Side-chain swaps in an antibody against a Pseudomonadota peptidase

The target was a peptidase from Pseudomonadota: MNSQFSQRQESEADDYSYDLLRKRGISPAGLATSFEKLAKLEAGRQSSMFDDHPASAERAQHIRDRMAADGIK

The starting antibody Fv, numbered sequentially along each chain, was: VH: QVQLVQSGGGLVQPGGSLRVSCAASGFTFSEIALDWVRQAPGKGFEWVGRSRNNNDDYTTEYAASVRGRFTISRHTSEDLLYLELNTVKTEDTAVYFCARPGAIILPGIIIIPPLAIWGQGTMVTVSS VL: DIQMTQSPSSVSASVGDRVIITCRASQGIGIELAWYQQKPGRAPRLLIYDASNLQSGVPSRFSGRGSGTEFTLTINSLQPEDFATYYCQQDDELPYTFGGGTKVEIK

Folding the sequences together gives this model.
Amino acid sequence: MNSQFSQRQESEADDYSYDLLRKRGISPAGLATSFEKLAKLEAGRQSSMFDDHPASAERAQHIRDRMAADGIK
Amino acid sequence: QVQLVQSGGGLVQPGGSLRVSCAASGFTFSEIALDWVRQAPGKGFEWVGRSRNNNDDYTTEYAASVRGRFTISRHTSEDLLYLELNTVKTEDTAVYFCARPGAIILPGIIIIPPLAIWGQGTMVTVSS
Amino acid sequence: DIQMTQSPSSVSASVGDRVIITCRASQGIGIELAWYQQKPGRAPRLLIYDASNLQSGVPSRFSGRGSGTEFTLTINSLQPEDFATYYCQQDDELPYTFGGGTKVEIK
Repeated sequence: MNSQFSQRQESEADDYSYDLLRKRGISPAGLATSFEKLAKLEAGRQSSMFDDHPASAERAQHIRDRMAADGIK
Repeated sequence: QVQLVQSGGGLVQPGGSLRVSCAASGFTFSEIALDWVRQAPGKGFEWVGRSRNNNDDYTTEYAASVRGRFTISRHTSEDLLYLELNTVKTEDTAVYFCARPGAIILPGIIIIPPLAIWGQGTMVTVSS
Repeated sequence: DIQMTQSPSSVSASVGDRVIITCRASQGIGIELAWYQQKPGRAPRLLIYDASNLQSGVPSRFSGRGSGTEFTLTINSLQPEDFATYYCQQDDELPYTFGGGTKVEIK
């Protein structure tokens, strides 16, 4: 487990990625979709290692929540 | 494969109008902003304008040098980007390029270089 | 608008030479700086984005560095295919603006 990544640092990195996508004119939907695909893989494995990080479903939802707040789909 | 293929252009008199086109393929057209950039003969580049993606309702932005004379629009069902040049001046003579950002989007990996993919260019000559 | 000043305007060099091209921004742009190569009659080719990141397919003899207002493109060991014109471009804000170009010519 890489302890240098915290849940706060992952959320900050996701927000940076979101802002960069918006700035460069690319829909953030692909980022949400990438986390949703990873979440399906995690559900099939049911590993306790994933308890140390926000679940990929939560990261996807965060991106979609930001999209909704910005009025985009 | 991601492509931008341009068409249109040619000779036009000062004060006239002309349309150039950029056909997109290999990506989701609505999700990507598209830019026009021009290069006068023997000169450098000047950004002309942007059509934002569907998240921003395809709103446009223009360089001051062309605002009010040029119009950027999309034909979304045909994946076409247009630049309409109106009230043209001799200083509008240039090769016009359409361009878009690169986009590699994976969990934890975002590689989105700006203006990474360019059309082949379309020459517009404004001459009496 | 952010003005980009590029130098030199031209350089005569031989195959194997090290070529250094400089770009200065009229205000701080962080690392939001790209470098392009253009050959006559062609669209520009992205070499470097975000000041120092090598675009896929670009040879490692190209490198970029800098931040803020001062940036460089270095070509280590110039090859025959590198004779071209090079441009910097800021992408910190619209309108995007470009340097005036540096023509690299065979000596």

All structures and changes in binding described here were computed predictions, not measurements.

Relative to the starting antibody, heavy G108R made the first design a poorer predicted binder. Heavy Gly108, in CDR-H3, had no steady contact with the target, and the arginine could not be placed reliably. The contacts therefore did not explain the loss, and the starting antibody remained the current lead.

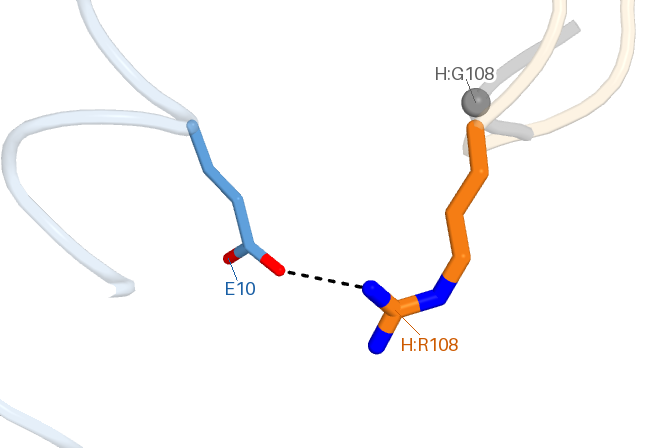
Heavy G108R is shown near target Glu10, with the old side chain gray, the new one orange and the target blue. These views use one predicted model apiece and draw its polar contacts as dashes; a bond that most other predictions lack is treated as absent in the text.

Given heavy I112V, the next design was expected to surpass the current lead in binding. Heavy Ile112 had rested against target Leu20, Leu21, Arg24 and Ile26. Valine, one carbon smaller, gave up Leu21 but kept the rest, including a backbone hydrogen bond to Arg24. It may have fitted a tight space more comfortably, and the swap was carried forward.

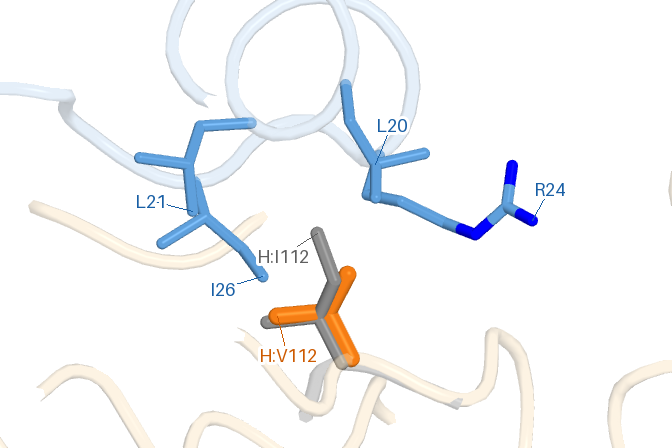
Heavy I112V is shown with target Leu20, Leu21, Arg24 and Ile26.

When heavy D56S+I105L was made, predicted binding went down sharply. Heavy Asp56 had formed a salt bridge with target Arg22, and heavy Ile105 had packed against target Leu21 and Leu31. Neither replacement could be modelled with confidence. Removing the charge or reshaping the hydrophobic contact could each have been costly, but their effects could not be separated.

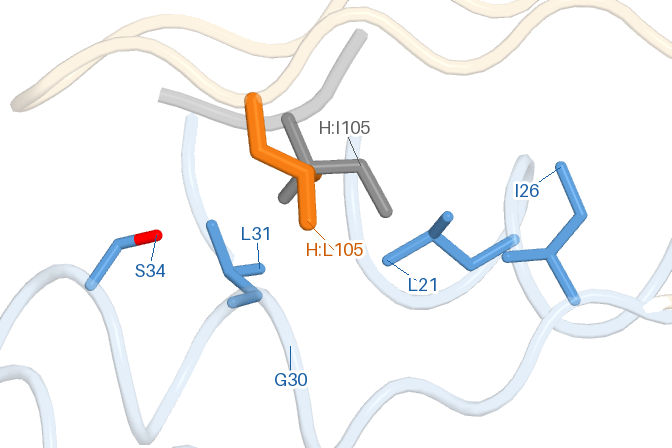
Heavy I105L is shown with target Leu21, Ile26, Gly30, Leu31 and Ser34.

Heavy N55G left the predicted stability of the complex about unchanged. In CDR-H2, Asn55 had hydrogen-bonded to target Ser27 and lain against Ser27 and Ile72, whereas glycine only grazed target Gly71, Ile72 and Lys73. A new salt bridge between heavy Asp57 and target Lys73 may have compensated. The swap was not kept.

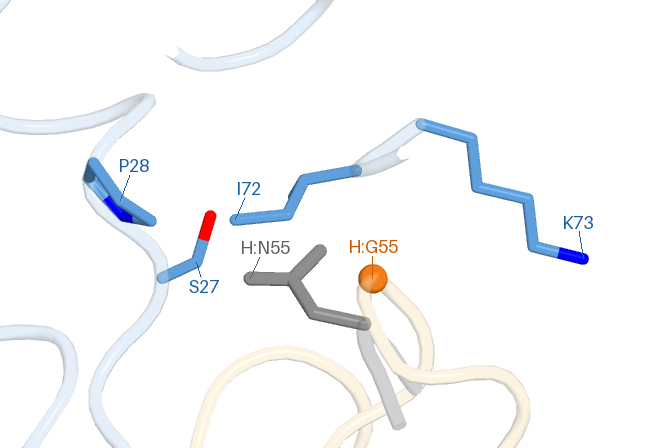
Heavy N55G is shown with target Ser27, Pro28, Ile72 and Lys73.

With heavy N55D, the modelled association improved. Aspartate, close to asparagine in shape, preserved the hydrogen bond to target Ser27 and the packing against Ser27 and Ile72, so contacts alone did not explain the gain. Its negative charge may have suited the nearby target Arg22 and Lys73. This design became the current lead.

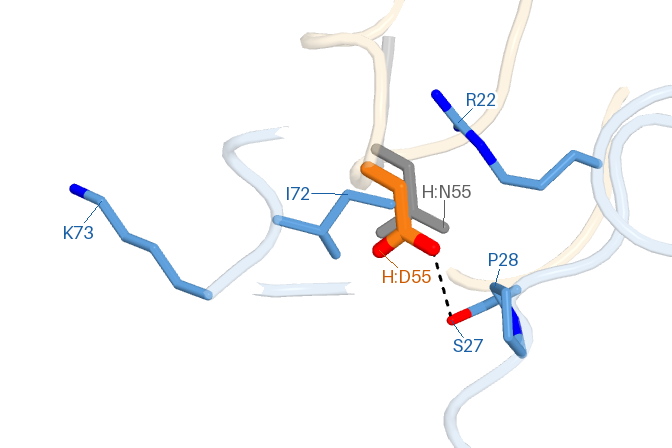
Heavy N55D is shown with target Arg22, Ser27, Ile72 and Lys73.

The next swap was heavy E31Q, and the predicted outcome was essentially no change. Both residues at this CDR-H1 position touched target Ser27 and made a backbone-to-backbone hydrogen bond with it. Such a bond needs no side-chain charge, which probably explained the tolerance. Glutamate was retained.

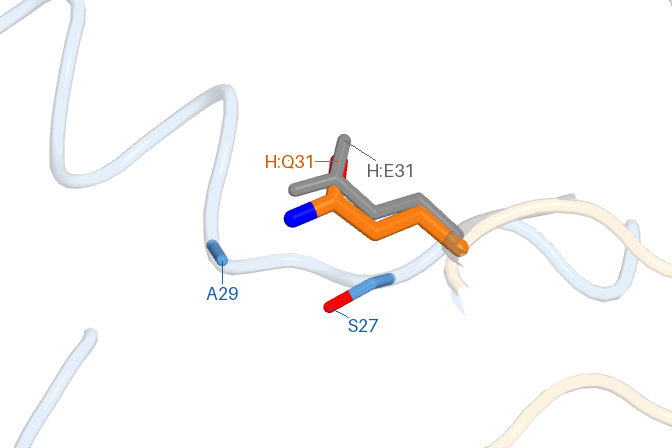
Heavy E31Q is shown with target Ser27 and Ala29.

Relative to the current lead, heavy A103M gave a poorer predicted binder. Alanine in CDR-H3 had only brushed target Ile26, while the longer methionine packed against it. The added contact did not account for the decline, although confining a flexible side chain can cost more than its packing returns.

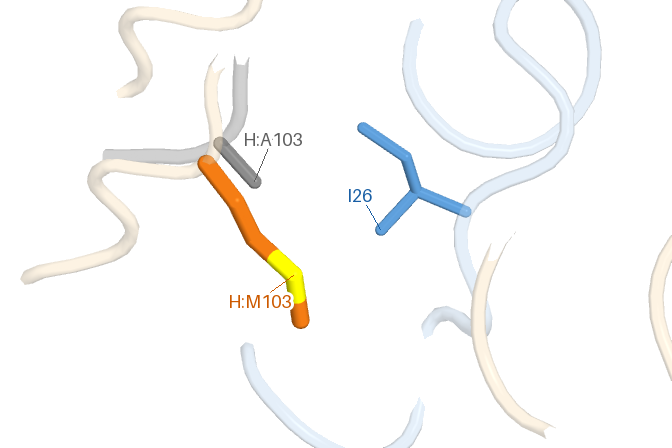
Heavy A103M is shown with target Ile26.

Given heavy I32Y, the design was expected to roughly equal the current lead in binding. Tyrosine leaned on target Ile26 as isoleucine had, suggesting room for a ring at this CDR-H1 position. Light Asp50 lost its salt bridge with target Arg24, with no evident net penalty. The swap was not adopted.

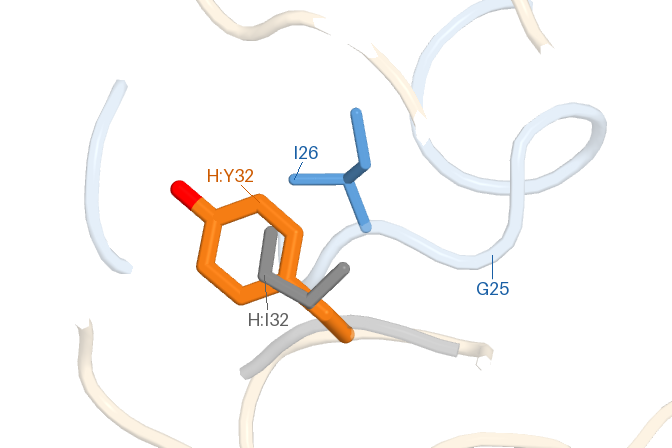
Heavy I32Y is shown with target Gly25 and Ile26.

When heavy I32F+R50W was made, predicted binding went up. Heavy Phe32 maintained the contact with target Ile26. In CDR-H2, Arg50 had scarcely reached target Lys23, whereas tryptophan lay against target Arg24, and heavy Asn53 gained packing against target Gly25. Salt bridges were lost from light Glu32 and Asp92 to target Lys23, and from light Asp50 to target Arg24.

Replacing a positive charge with an aromatic face plausibly suited this basic stretch of the target, but neither swap was tested alone, so the credit belonged to the pair. Both were carried forward.

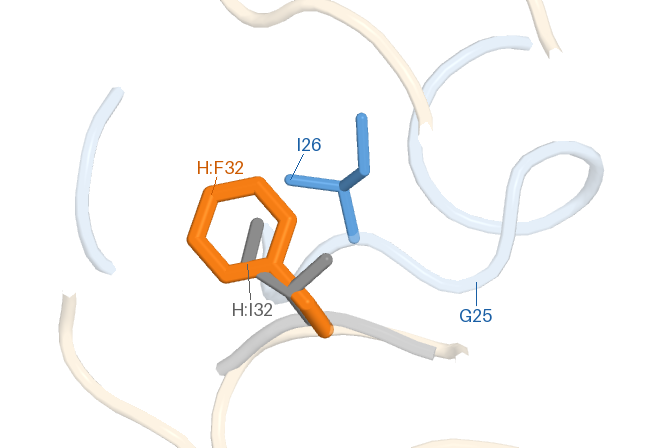
Heavy I32F is shown with target Gly25 and Ile26.

Heavy I105T was predicted to destabilize the complex greatly. The smaller, polar threonine lost isoleucine's hold on target Leu21 and Leu31 and only skimmed target Gly30 and Ser34. Heavy Ile110 took up the leucine contacts, but heavy Pro107 came away from target Ser34 and Phe35, and heavy Asn53 no longer packed against target Gly25. Heavy Ile105 thus appeared to be a hydrophobic anchor that also positioned its loop.

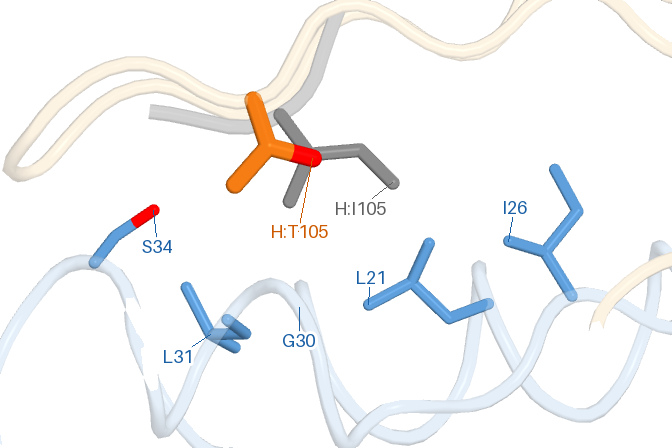
Heavy I105T is shown with target Leu21, Gly30, Leu31 and Ser34.

With heavy N53K, the modelled association deteriorated severely. Asparagine had hydrogen-bonded to the backbone of target Gly25. Lysine stretched along target Gly25, Ile26 and Ser27 without that bond and brought a positive charge close to target Arg22. Heavy Asp55 also lost its packing against target Ser27. The missing bond and the repulsion probably both contributed.

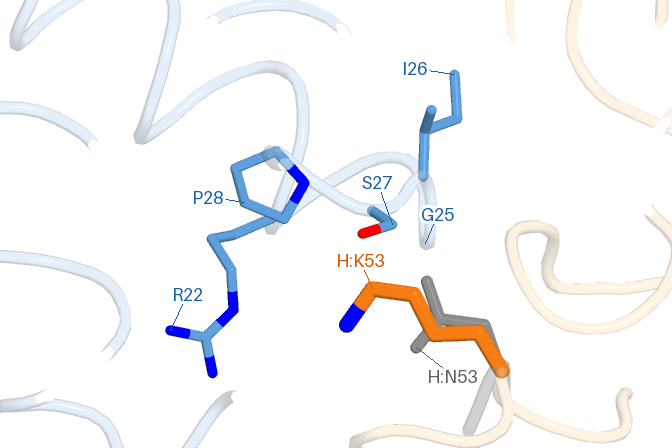
Heavy N53K is shown with target Arg22, Gly25, Ile26 and Ser27.

The same position then received heavy N53Y, and the predicted outcome was a decline. Tyrosine hydrogen-bonded to target Arg22 and covered target Gly25 through Pro28 as well as Ile72. However, the bond to the Gly25 backbone disappeared, heavy Asp56 lost its salt bridge with target Arg22, and heavy Arg52 came close to that same positive residue. Broader packing apparently could not replace well-matched polar contacts.

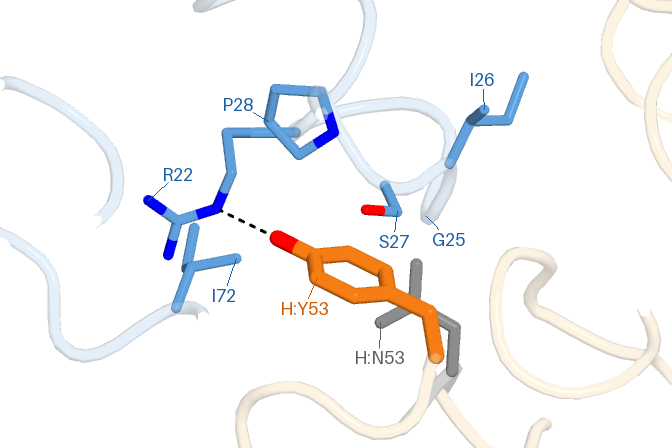
Heavy N53Y is shown with target Arg22, Gly25 through Pro28, and Ile72.

Compared with the current lead, heavy A33P made the antibody a poorer predicted binder. The backbone of heavy Ala33, in CDR-H1, had hydrogen-bonded to that of target Gly25. Proline touched target Gly25 and Ile26, but it has no amide hydrogen to donate, and losing the bond was a likely cause. Heavy Asn53 also lost its packing against target Gly25.

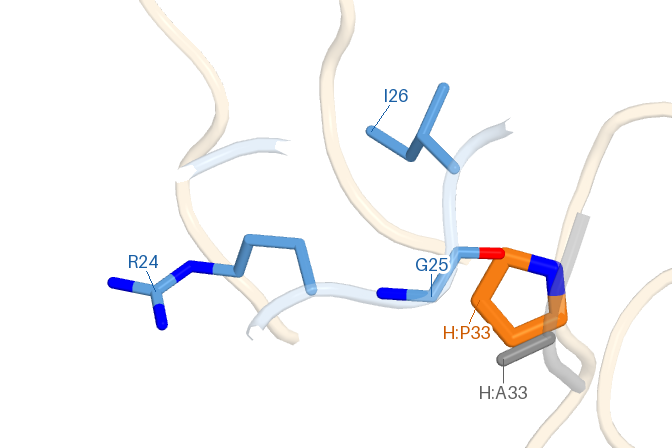
Heavy A33P is shown with target Arg24, Gly25 and Ile26.

Given heavy I110L, binding was expected to roughly match that of the current lead. Isoleucine in CDR-H3 had contacted target Ser17, and leucine reached target Leu20 and Leu21 as well. The wider hydrophobic contact brought no clear benefit, and isoleucine stayed.

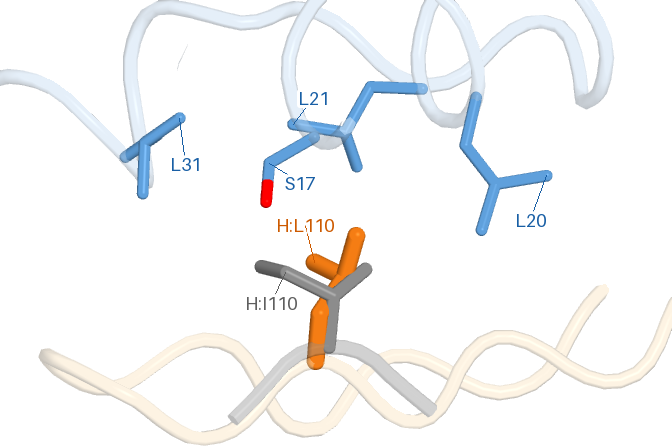
Heavy I110L is shown with target Ser17, Leu20, Leu21 and Leu31.

When heavy A33E was made, predicted binding went down. Glutamate kept alanine's backbone bond and packing with target Gly25, but the surroundings shifted. Heavy Arg52 gained hydrogen bonds to the target backbone and heavy Pro101 met target Arg24, while light Glu32 lost its salt bridge with target Arg24 and light Asp92 its backbone hydrogen bond to target Lys23. The larger, charged side chain may have been hard to accommodate without disturbing the light chain.

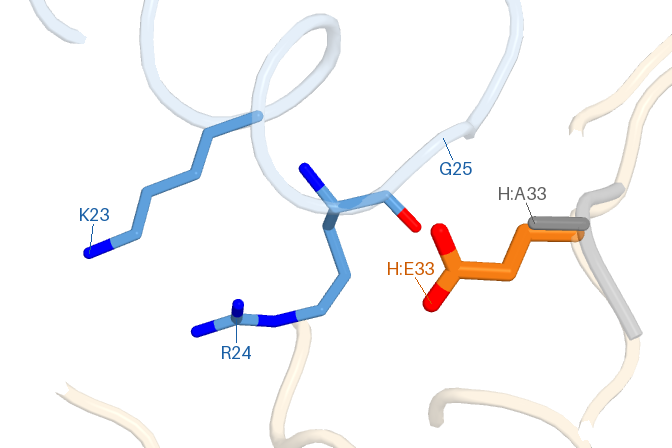
Heavy A33E is shown with target Lys23, Arg24 and Gly25.

Heavy F32R+G102A destabilized the predicted complex. Heavy Arg32 still lay against target Ile26, which heavy Ala102, like the glycine before it, hardly reached. Heavy Ala103 gained contact with target Ile26 and light Asp91 a backbone hydrogen bond to target Arg24, but heavy Asp55 lost its hold on target Ser27. A charge beside a hydrophobic residue or a stiffer CDR-H3 could have been responsible, and the paired design could not distinguish them.

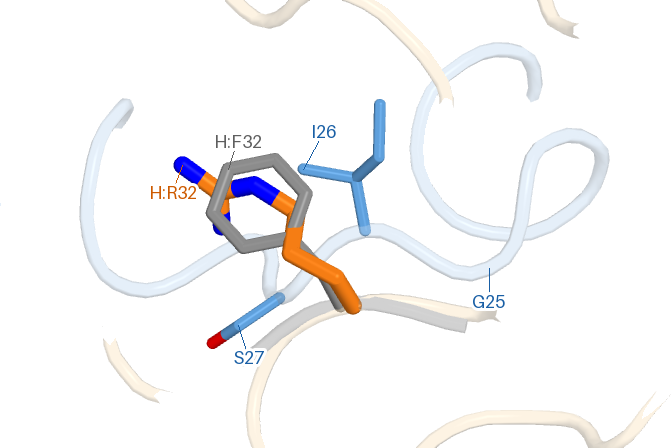
Heavy F32R is shown with target Gly25, Ile26 and Ser27.

With heavy V112I, the modelled association weakened. The restored isoleucine regained target Leu21 but lost target Ile26 and the backbone hydrogen bond to Arg24. Isoleucine had made both of those contacts in the starting antibody, so their loss was not inevitable. Still, valine was favored in both settings, consistent with a preference for the smaller side chain.

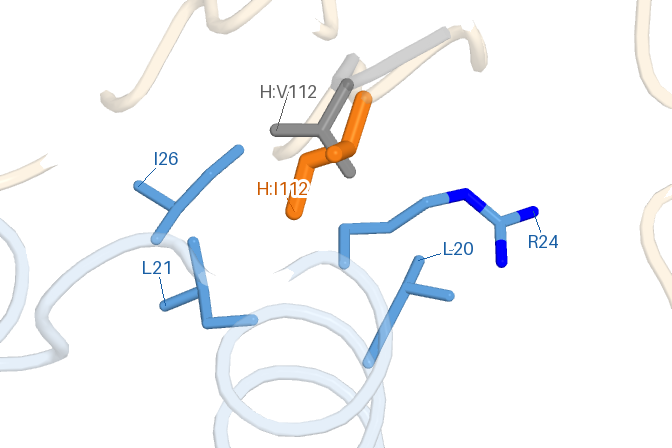
Heavy V112I is shown with target Leu20, Leu21, Arg24 and Ile26.

Heavy F32Y+L106I was then introduced, and predicted binding showed little change. Tyrosine contacted target Ile26 as phenylalanine had. Heavy Leu106 had only grazed target Leu31 and Ser34, and isoleucine made no lasting contact, so there was probably little to lose there. Neither swap was kept.

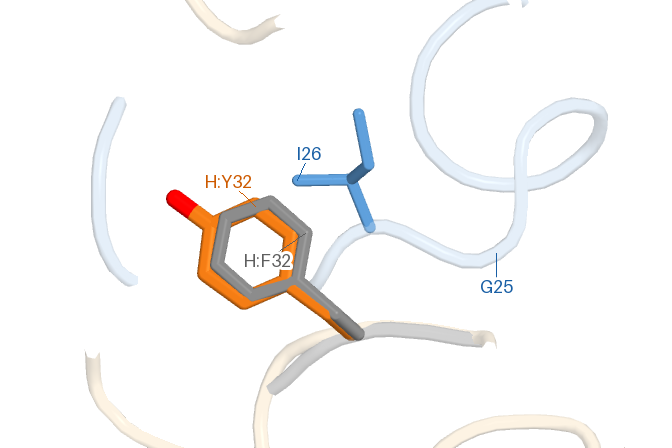
Heavy F32Y is shown with target Gly25 and Ile26.

The best design overall carried heavy I32F+R50W+N55D+I112V. It was predicted to bind far better than the starting antibody, and its interface was modelled with moderate confidence.

Its sequence was: VH: QVQLVQSGGGLVQPGGSLRVSCAASGFTFSEFALDWVRQAPGKGFEWVGWSRNNDDDYTTEYAASVRGRFTISRHTSEDLLYLELNTVKTEDTAVYFCARPGAIILPGIIIVPPLAIWGQGTMVTVSS VL: DIQMTQSPSSVSASVGDRVIITCRASQGIGIELAWYQQKPGRAPRLLIYDASNLQSGVPSRFSGRGSGTEFTLTINSLQPEDFATYYCQQDDELPYTFGGGTKVEIK

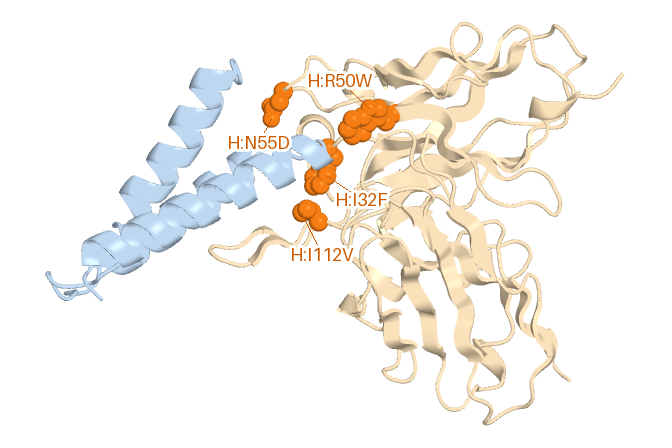
The whole final complex is shown with the target pale blue, the antibody pale orange and the side chains that differ from the start as orange spheres.

The predictions favored a binder that met the target's Gly25 to Ser27 loop with compact, hydrogen-bonding residues: alanine at heavy 33, asparagine at heavy 53 and aspartate at heavy 55. Heavy 31 bonded through its backbone and accepted either glutamate or glutamine, while heavy 32 suited a hydrophobic or aromatic side chain against target Ile26. On the target's helices, they favored nonpolar CDR-H3 residues of fitting size, especially heavy Ile105 and Val112, with Pro107 alongside. The basic stretch from target Arg22 to Arg24 was met by heavy Asp56, by light Glu32, Asp91 and Asp92, and by heavy Trp50, which was favored together with Phe32.

The predictions argued against a small polar residue at heavy 105, a positive or bulky one at heavy 53, proline or glutamate at heavy 33, and the long side chains tried at heavy 103 and 108. Extra contact alone was a poor guide, and preserving the backbone hydrogen bonds and the hydrophobic anchor appeared to matter more.